The target is SppA, a putative bacterial signal peptide peptidase.

Target sequence: MKNLVAGLVPKRFRKDKTIIPVVRLAGTIMASGSPGRRNLNLASAAPALEKAFSIKQAPCVAISLNSPGGSPVQSRLIYQRIRALAEEKQKKVLIFVEDVAASGGYMIALAGDEIFVDPTSIVGSIGVVSGGFGFTEMIGKIGVERRVYTSGENKVMLDPFQPEKEKDVEFLKDLQNEIHQVFIQMVKDRRGAKLADDPDLFSGLFWSGNGGVERGLVDGIGDMRATLKGRYGDKVELKLVTGPTNFLGRKLPGVVAGGFNGAEIAAGFASGLAETAEERALWARYGL

Starting binder sequence: GIRELLDRIKEIKDDADLASEAVKLQFQAFFLIVQKNDQEAADELLKLEFDVYDKHKDEEIQDRVEILFHMAGQNPATRPAFIKHAEEYLSS

Backbone model:
Amino acid sequence: MKNLVAGLVPKRFRKDKTIIPVVRLAGTIMASGSPGRRNLNLASAAPALEKAFSIKQAPCVAISLNSPGGSPVQSRLIYQRIRALAEEKQKKVLIFVEDVAASGGYMIALAGDEIFVDPTSIVGSIGVVSGGFGFTEMIGKIGVERRVYTSGENKVMLDPFQPEKEKDVEFLKDLQNEIHQVFIQMVKDRRGAKLADDPDLFSGLFWSGNGGVERGLVDGIGDMRATLKGRYGDKVELKLVTGPTNFLGRKLPGVVAGGFNGAEIAAGFASGLAETAEERALWARYGL
Amino acid sequence: GIRELLDRIKEIKDDADLASEAVKLQFQAFFLIVQKNDQEAADELLKLEFDVYDKHKDEEIQDRVEILFHMAGQNPATRPAFIKHAEEYLSS
Repeated sequence: MKNLVAGLVPKRFRKDKTIIPVVRLAGTIMASGSPGRRNLNLASAAPALEKAFSIKQAPCVAISLNSPGGSPVQSRLIYQRIRALAEEKQKKVLIFVEDVAASGGYMIALAGDEIFVDPTSIVGSIGVVSGGFGFTEMIGKIGVERRVYTSGENKVMLDPFQPEKEKDVEFLKDLQNEIHQVFIQMVKDRRGAKLADDPDLFSGLFWSGNGGVERGLVDGIGDMRATLKGRYGDKVELKLVTGPTNFLGRKLPGVVAGGFNGAEIAAGFASGLAETAEERALWARYGL
Repeated sequence: GIRELLDRIKEIKDDADLASEAVKLQFQAFFLIVQKNDQEAADELLKLEFDVYDKHKDEEIQDRVEILFHMAGQNPATRPAFIKHAEEYLSS
């Protein structure tokens, strides 16, 4: 009985529906972003996460995840922010993987108290990332001119990746091995006894969603809407929570331009061109 | 199998109403190609990924194919095909 009246729960607090905040985390994980570009990093993810976890009546926070990985630091920062919010606000986190949660994407998935996938999702890739040093030749072939101004003699050198020889290759391998050990420990800490005894678990292999379930990397097959309806009833409402949006409701990068003026527009344009060229270099680094 | 997936992707790759399905099938083909280390199928898949990327400018489709590009570059089974087709795409 809610009131000092011994009988009944008060009607004004009875809820006929449950609202679940949903945050979508998608794309390659990269520290830098550009205006109007959707990069996954802590800065771009944090506002939506903080808003979602602030909904007191919500029994959980749902995260829709679609990421192949990227920056290990940014992946871990997003993971840590989700865990910190979940502990502070005392909320469960349900992760729903779309096409992929691999490498740094799987690091983010580990923030979940439960992780659901499609049978055909791709999960895992818990291994040593060796791509950076192996692609020096391709990066060197990327020729993208950047313009900072509409006039004057300004040159922008676009070669974000400088090749160094054998010593830097060994250094990068050692660093990657250290990062790999951090990753392995994250998996063991979050999955614990759920993990299968599979010698290839930390080898960098991909698995299907079904393979991920079999290995304890994820908790089960589940569509977000169906799973949440099954858990909270057919009247559950999913509320997509976004960070700051532009005039058309599109997600803004983590840095919000307060207004448009000549200096801010020029700086944003120059930064956006540089980051766009770097993103194209990243995606085309192996094929120009 | 892989052949059936690639044939279906080829059939629907230019249809805007089926672009999302084409990408879904590309993820499935990618998984099997990597599992079997099928270099010839990798070449076909990457060509089809760039075809879909060039044809369909919808933000959702672009984002999902860029995920495929990232995965292809990181995996030895698909990396040579990715490099080849990215060079062709950038030079056109």

All structures and binding changes here are computational predictions, and none is a laboratory measurement.

What does H70->Y, in helix 4 of the binder, do to the starting design? Predicted affinity increases greatly. The histidine rests against target T28 and P68, and the tyrosine keeps both partners while reaching target G69. Its larger ring probably covers more of this loop, where glycine leaves the backbone accessible. The binder also shifts, bringing its F69 against target F269 and its F82 against target L273, so the gain may not be entirely local. This mutant becomes the incumbent, the best design so far, on which the next substitution is made.

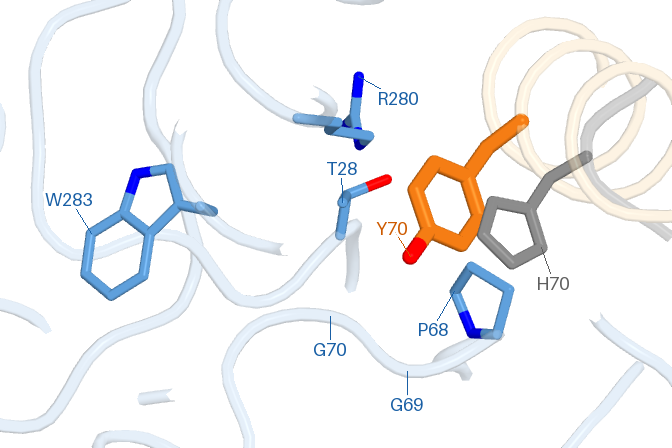
Binder substitution H70->Y, with the old side chain in gray, the new one in orange and target residues including T28, P68 and G69 in blue. Each close-up shows one of several predicted models, with close polar atoms joined by dashes; the text counts only contacts that most of the models share.

How does F27->I, in binder helix 2, compare with the incumbent? It ranks far lower. The phenylalanine lies against target D99, V100 and I122, whereas isoleucine no longer reaches V100. The pose changes too: binder F31 leaves target I122, the contacts of binder F69 and F82 disappear, and binder E60 forms a salt bridge with target R24 near the like-charged target E98. A shorter, branched side chain seems unable to replace the broad ring, despite being hydrophobic. F27 stays.

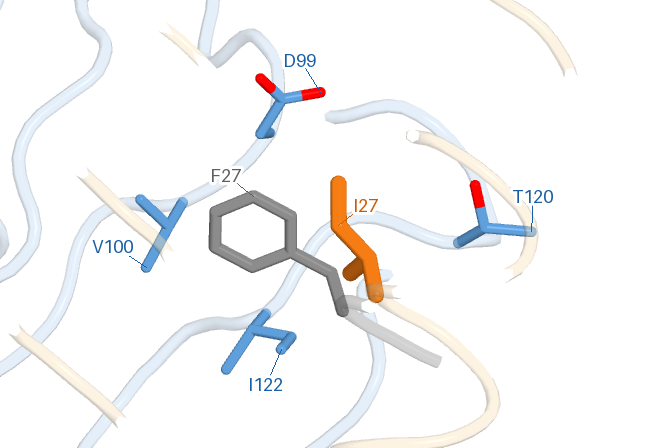
Binder substitution F27->I beside target D99, V100, T120 and I122.

What follows from E88->D in binder helix 5? Predicted binding is essentially unchanged. Neither residue makes a lasting contact with the target, so shortening the side chain while keeping its charge plausibly leaves the interface alone. The incumbent retains E88.

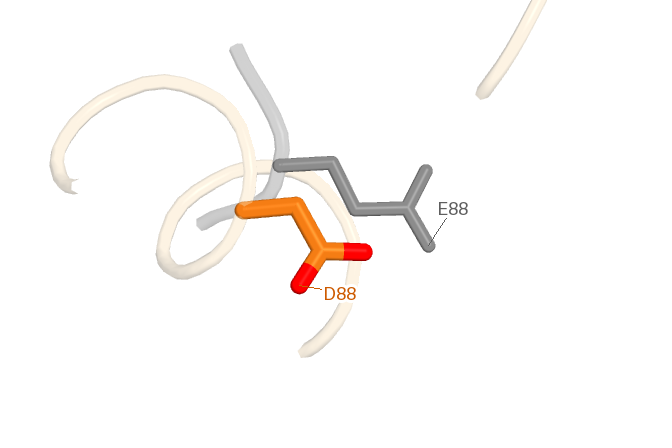
Binder substitution E88->D, with no target residue near enough to be drawn.

How does the binder fare with F31->W in helix 2? This mutant is a much poorer predicted binder. Tryptophan meets the same target residues as phenylalanine, namely I122, F206, W207 and S208, so the partners alone do not explain the drop. The binder does move, which suggests that the bulkier double ring fits only by disturbing the surrounding interface. The substitution is discarded.

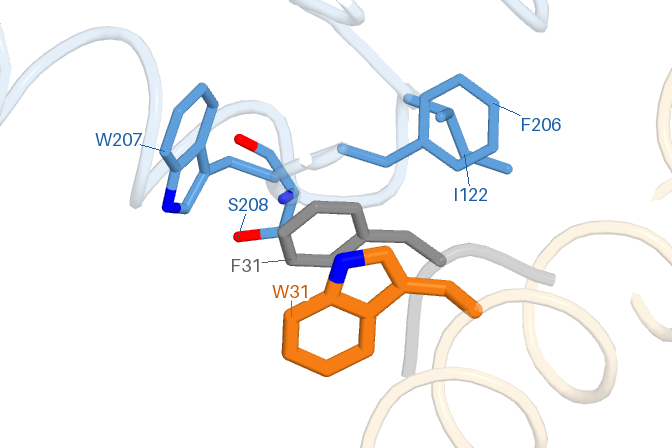
Binder substitution F31->W among target I122, F206, W207 and S208.

What is the effect of F27->R in binder helix 2? The predicted effect is strongly negative. Phenylalanine sits against target D99, V100 and I122, but the arginine mutant cannot be placed reliably on the target, so its contacts are unknown. Although arginine could in principle pair with D99, it would also bring a charge against the nonpolar valine and isoleucine. Together with the F27->I result, this suggests a need for a broad, uncharged surface here, and F27 is kept.

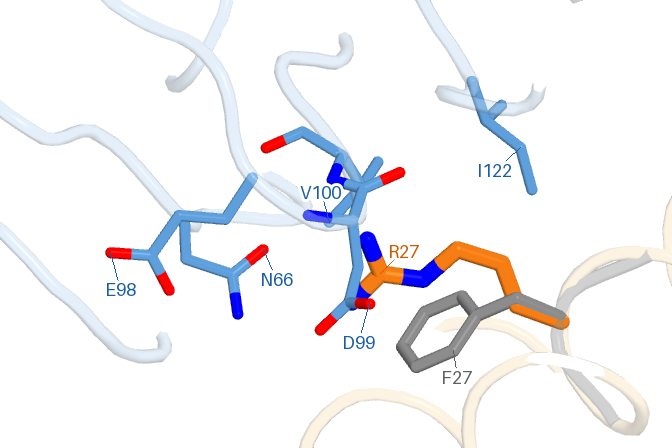
Binder substitution F27->R, overlaid on the earlier design's pose, with target N66, E98, D99, V100 and I122.

Where does F31->L, in binder helix 2, rank against the incumbent? It ranks higher. Leucine preserves the ring's contacts with target I122, F206, W207 and S208. As the pose adjusts, binder E60 gains a salt bridge with target R24 and approaches the like-charged target E98, while binder F69 and F82 lose their contacts. Those same changes accompany the unfavorable F27->I, so they are unlikely to explain the gain by themselves. Given the tryptophan result, a more plausible reading is that a smaller hydrophobic residue settles more comfortably into this patch. The new incumbent carries both Y70 and L31.

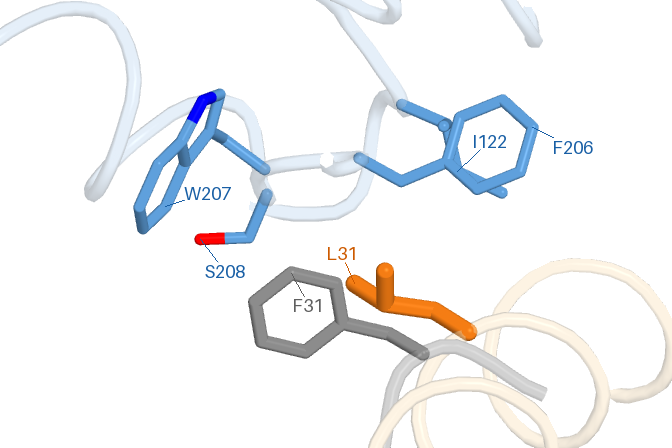
Binder substitution F31->L with target I122, F206, W207 and S208.

What happens with M71->Y in binder helix 4? Predicted affinity decreases sharply. Methionine nestles among target P68, V100, I122 and F206, while the tyrosine mutant has no trustworthy bound arrangement from which to read contacts. A flexible, nonpolar chain can follow the shape of such a hollow, and a rigid ring tipped with a hydroxyl probably cannot. The incumbent keeps M71.

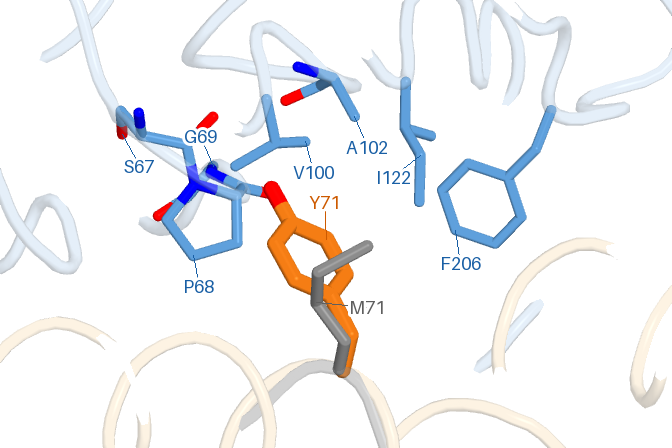
Binder substitution M71->Y, overlaid on the earlier design's pose, with target residues including P68, V100, I122 and F206.

Does R79->L, in binder helix 5, alter the prediction? It is predicted to diminish binding. In the incumbent, arginine only grazes target S130 and F133. Leucine instead leans on target M138, and the repositioned binder sets its K24 against target T120. These new contacts do not account for the loss, though the long, charged arginine may suit the site better or support a better pose. An added hydrophobic contact is thus no guarantee of improvement, and R79 remains.

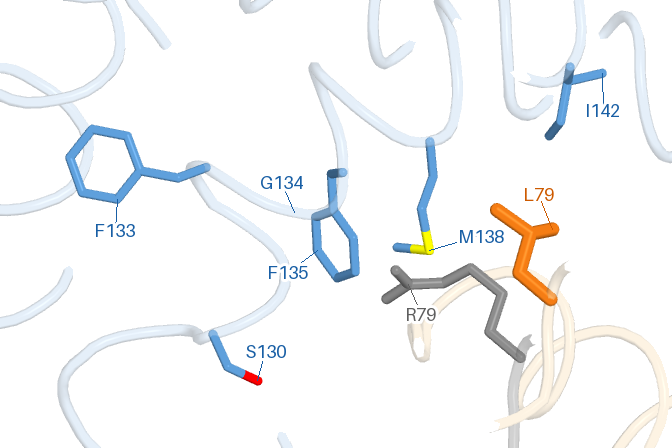
Binder substitution R79->L near target residues including S130, F133, F135 and M138.

What comes of D63->I in binder helix 4? The mutant is a poorer predicted binder. Aspartate has no consistent partner on the target, and isoleucine merely brushes target G27 as the pose shifts. The contacts offer little explanation. One possibility is that a well-solvated charge has been exchanged for a greasy group with almost nothing to bury itself against. D63 is retained.

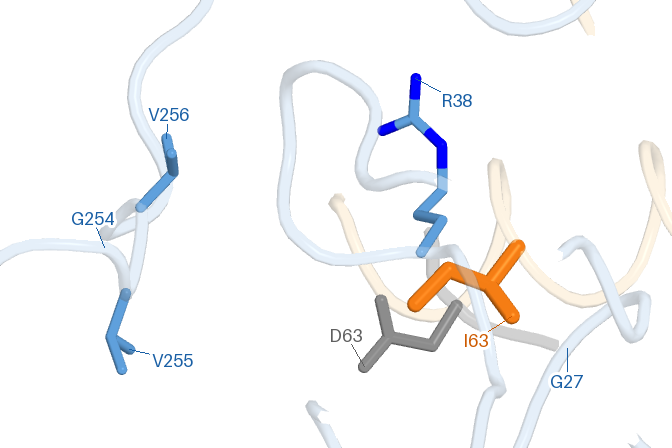
Binder substitution D63->I near target G27, R38, G254, V255 and V256.

How does the prediction respond to Q74->E in binder helix 4? The mutant ranks about level with the incumbent. Glutamine forms a hydrogen bond with target S130, whereas glutamate, in a shifted pose, makes only glancing contact with target F135. That hydrogen bond therefore appears to contribute little, perhaps because water can satisfy the same groups. The substitution is not carried forward.

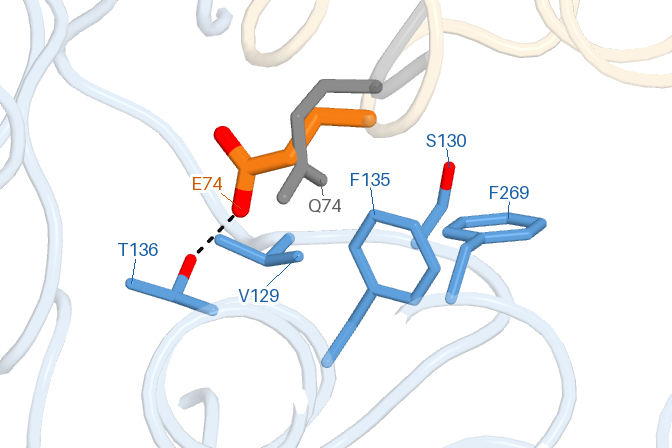
Binder substitution Q74->E beside target residues including S130 and F135.

What does M71->F do in binder helix 4? Its predicted effect is negative, and large. Phenylalanine keeps methionine's contacts with target P68, V100 and F206, but trades target I122 for A102. The binder moves, so that its L31 also loses target I122 while its K24 meets target T120. Since phenylalanine and tyrosine both fare badly, the hydroxyl is unlikely to be the whole problem, and the bulk and stiffness of the ring are the likelier cause. M71 stays in place.

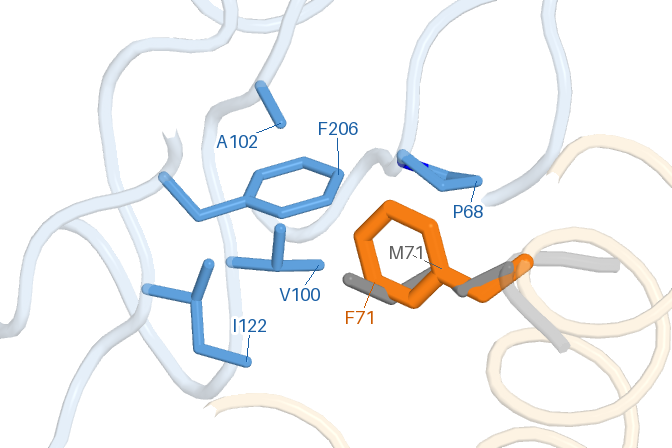
Binder substitution M71->F among target P68, V100, A102, I122 and F206.

How does I67->L, an exchange of isomers in binder helix 4, turn out? Predicted affinity decreases. Both side chains touch target G27, N66 and P68, so no lost partner explains the result. Moving the branch point changes a side chain's shape without changing its size, and the accompanying shift in pose suggests that isoleucine matches this surface more closely. The incumbent holds on to I67.

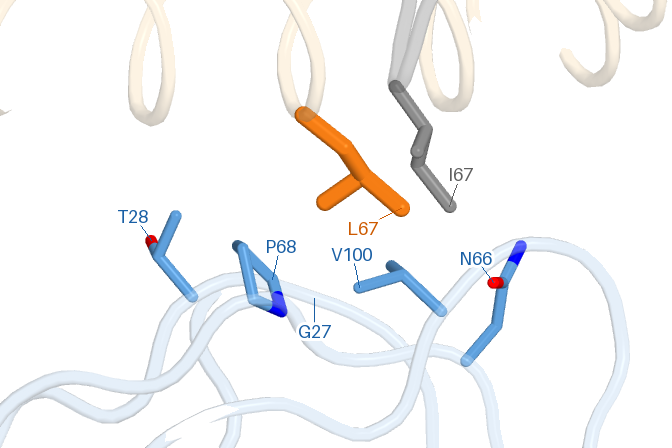
Binder substitution I67->L with target G27, T28, N66, P68 and V100.

What results from V34->I in binder helix 2? The predicted effect is roughly neutral. Either residue lies against target F206, although with isoleucine the pose changes and binder F30 loses its own contact with that ring. The extra carbon seems to be tolerated, and may make up for what F30 gives up. With no clear gain, V34 is kept.

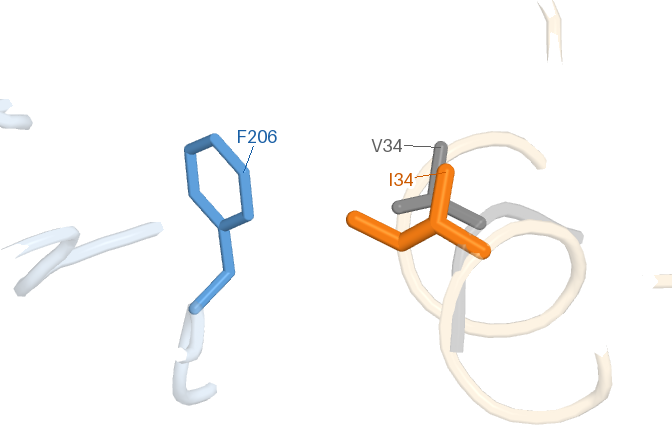
Binder substitution V34->I next to target F206.

Where does F30->M, in binder helix 2, place the design? It ranks lower than the incumbent. Phenylalanine touches target F206, but methionine finds no stable partner. In the altered pose, binder K24 meets target T120 and binder Q35 forms a hydrogen bond with the backbone of target F206, without making good the loss. The aromatic ring may help to seat helix 2. However, V34->I removes the same contact at no evident cost, so that contact is probably only part of the explanation. F30 remains.

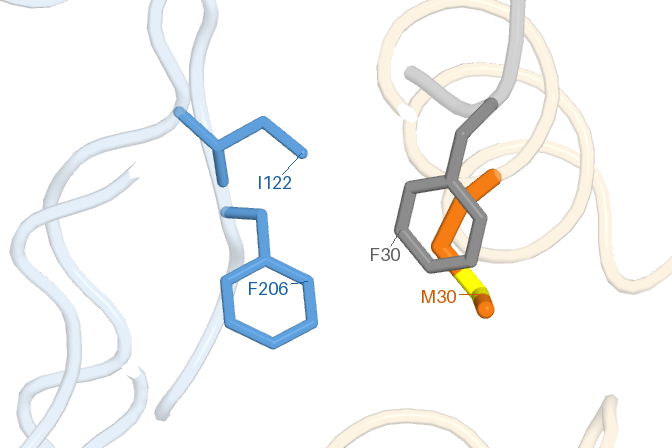
Binder substitution F30->M beside target I122 and F206.

What is predicted for L31->N in binder helix 2? The substitution is predicted to diminish binding. Leucine spans target I122, F206, W207 and S208, while asparagine, with the binder displaced, keeps only I122. Its small polar amide is probably a poor match for this largely nonpolar patch. Taken with phenylalanine and tryptophan, it points to a position that prefers a hydrophobic side chain of moderate size. L31 is retained.

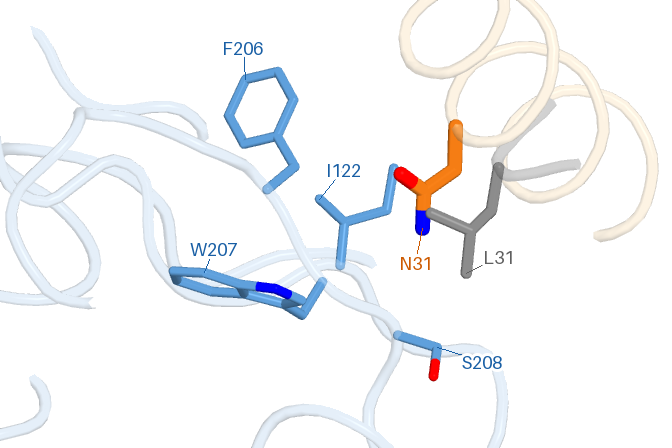
Binder substitution L31->N with target I122, F206, W207 and S208.

The best design overall carries H70->Y and F31->L, and is a far better predicted binder than the starting design, with a confidently modelled interface.

Final binder sequence: GIRELLDRIKEIKDDADLASEAVKLQFQAFLLIVQKNDQEAADELLKLEFDVYDKHKDEEIQDRVEILFYMAGQNPATRPAFIKHAEEYLSS

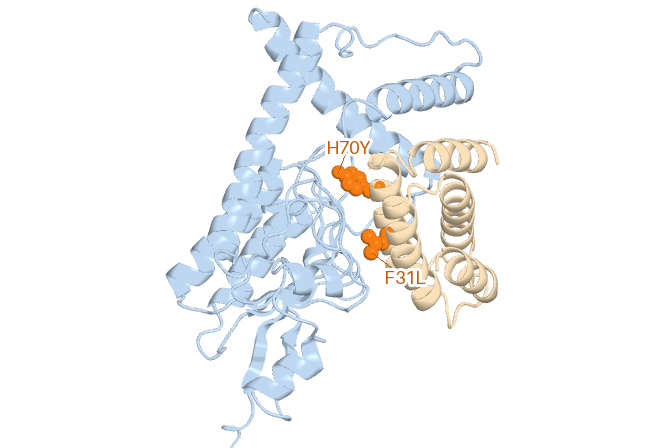
The whole final complex, with the target in pale blue, the binder in pale orange and the side chains changed by H70->Y and F31->L as orange spheres.

Against this target, the predictions favor a closely fitted, mostly hydrophobic face built from binder helices 2 and 4. On helix 2, they favor phenylalanine at position 27 against target D99, V100 and I122, phenylalanine at 30 beside target F206, and a medium-sized nonpolar leucine at 31 against target I122, F206, W207 and S208. Valine and isoleucine serve about equally at 34. On helix 4, they favor isoleucine at 67 against target G27, N66 and P68, tyrosine at 70 over target T28, P68 and G69, and flexible methionine at 71 among target P68, V100, I122 and F206.

Around this core, the modelled complex has salt bridges from binder K24, E60 and R64 to target D118, R24 and D99, respectively, although no mutant tests them directly. Binder positions 74 and 88 accept the conservative changes tried. The predictions weigh most heavily against isoleucine or arginine at binder position 27, tryptophan at 31 and aromatic rings at 71. They also disfavor methionine at 30, asparagine at 31, leucine at 67 and the hydrophobic replacements tried for binder D63 and R79. Overall, they favor side chains whose shape matches the site over those that simply add bulk or hydrophobicity.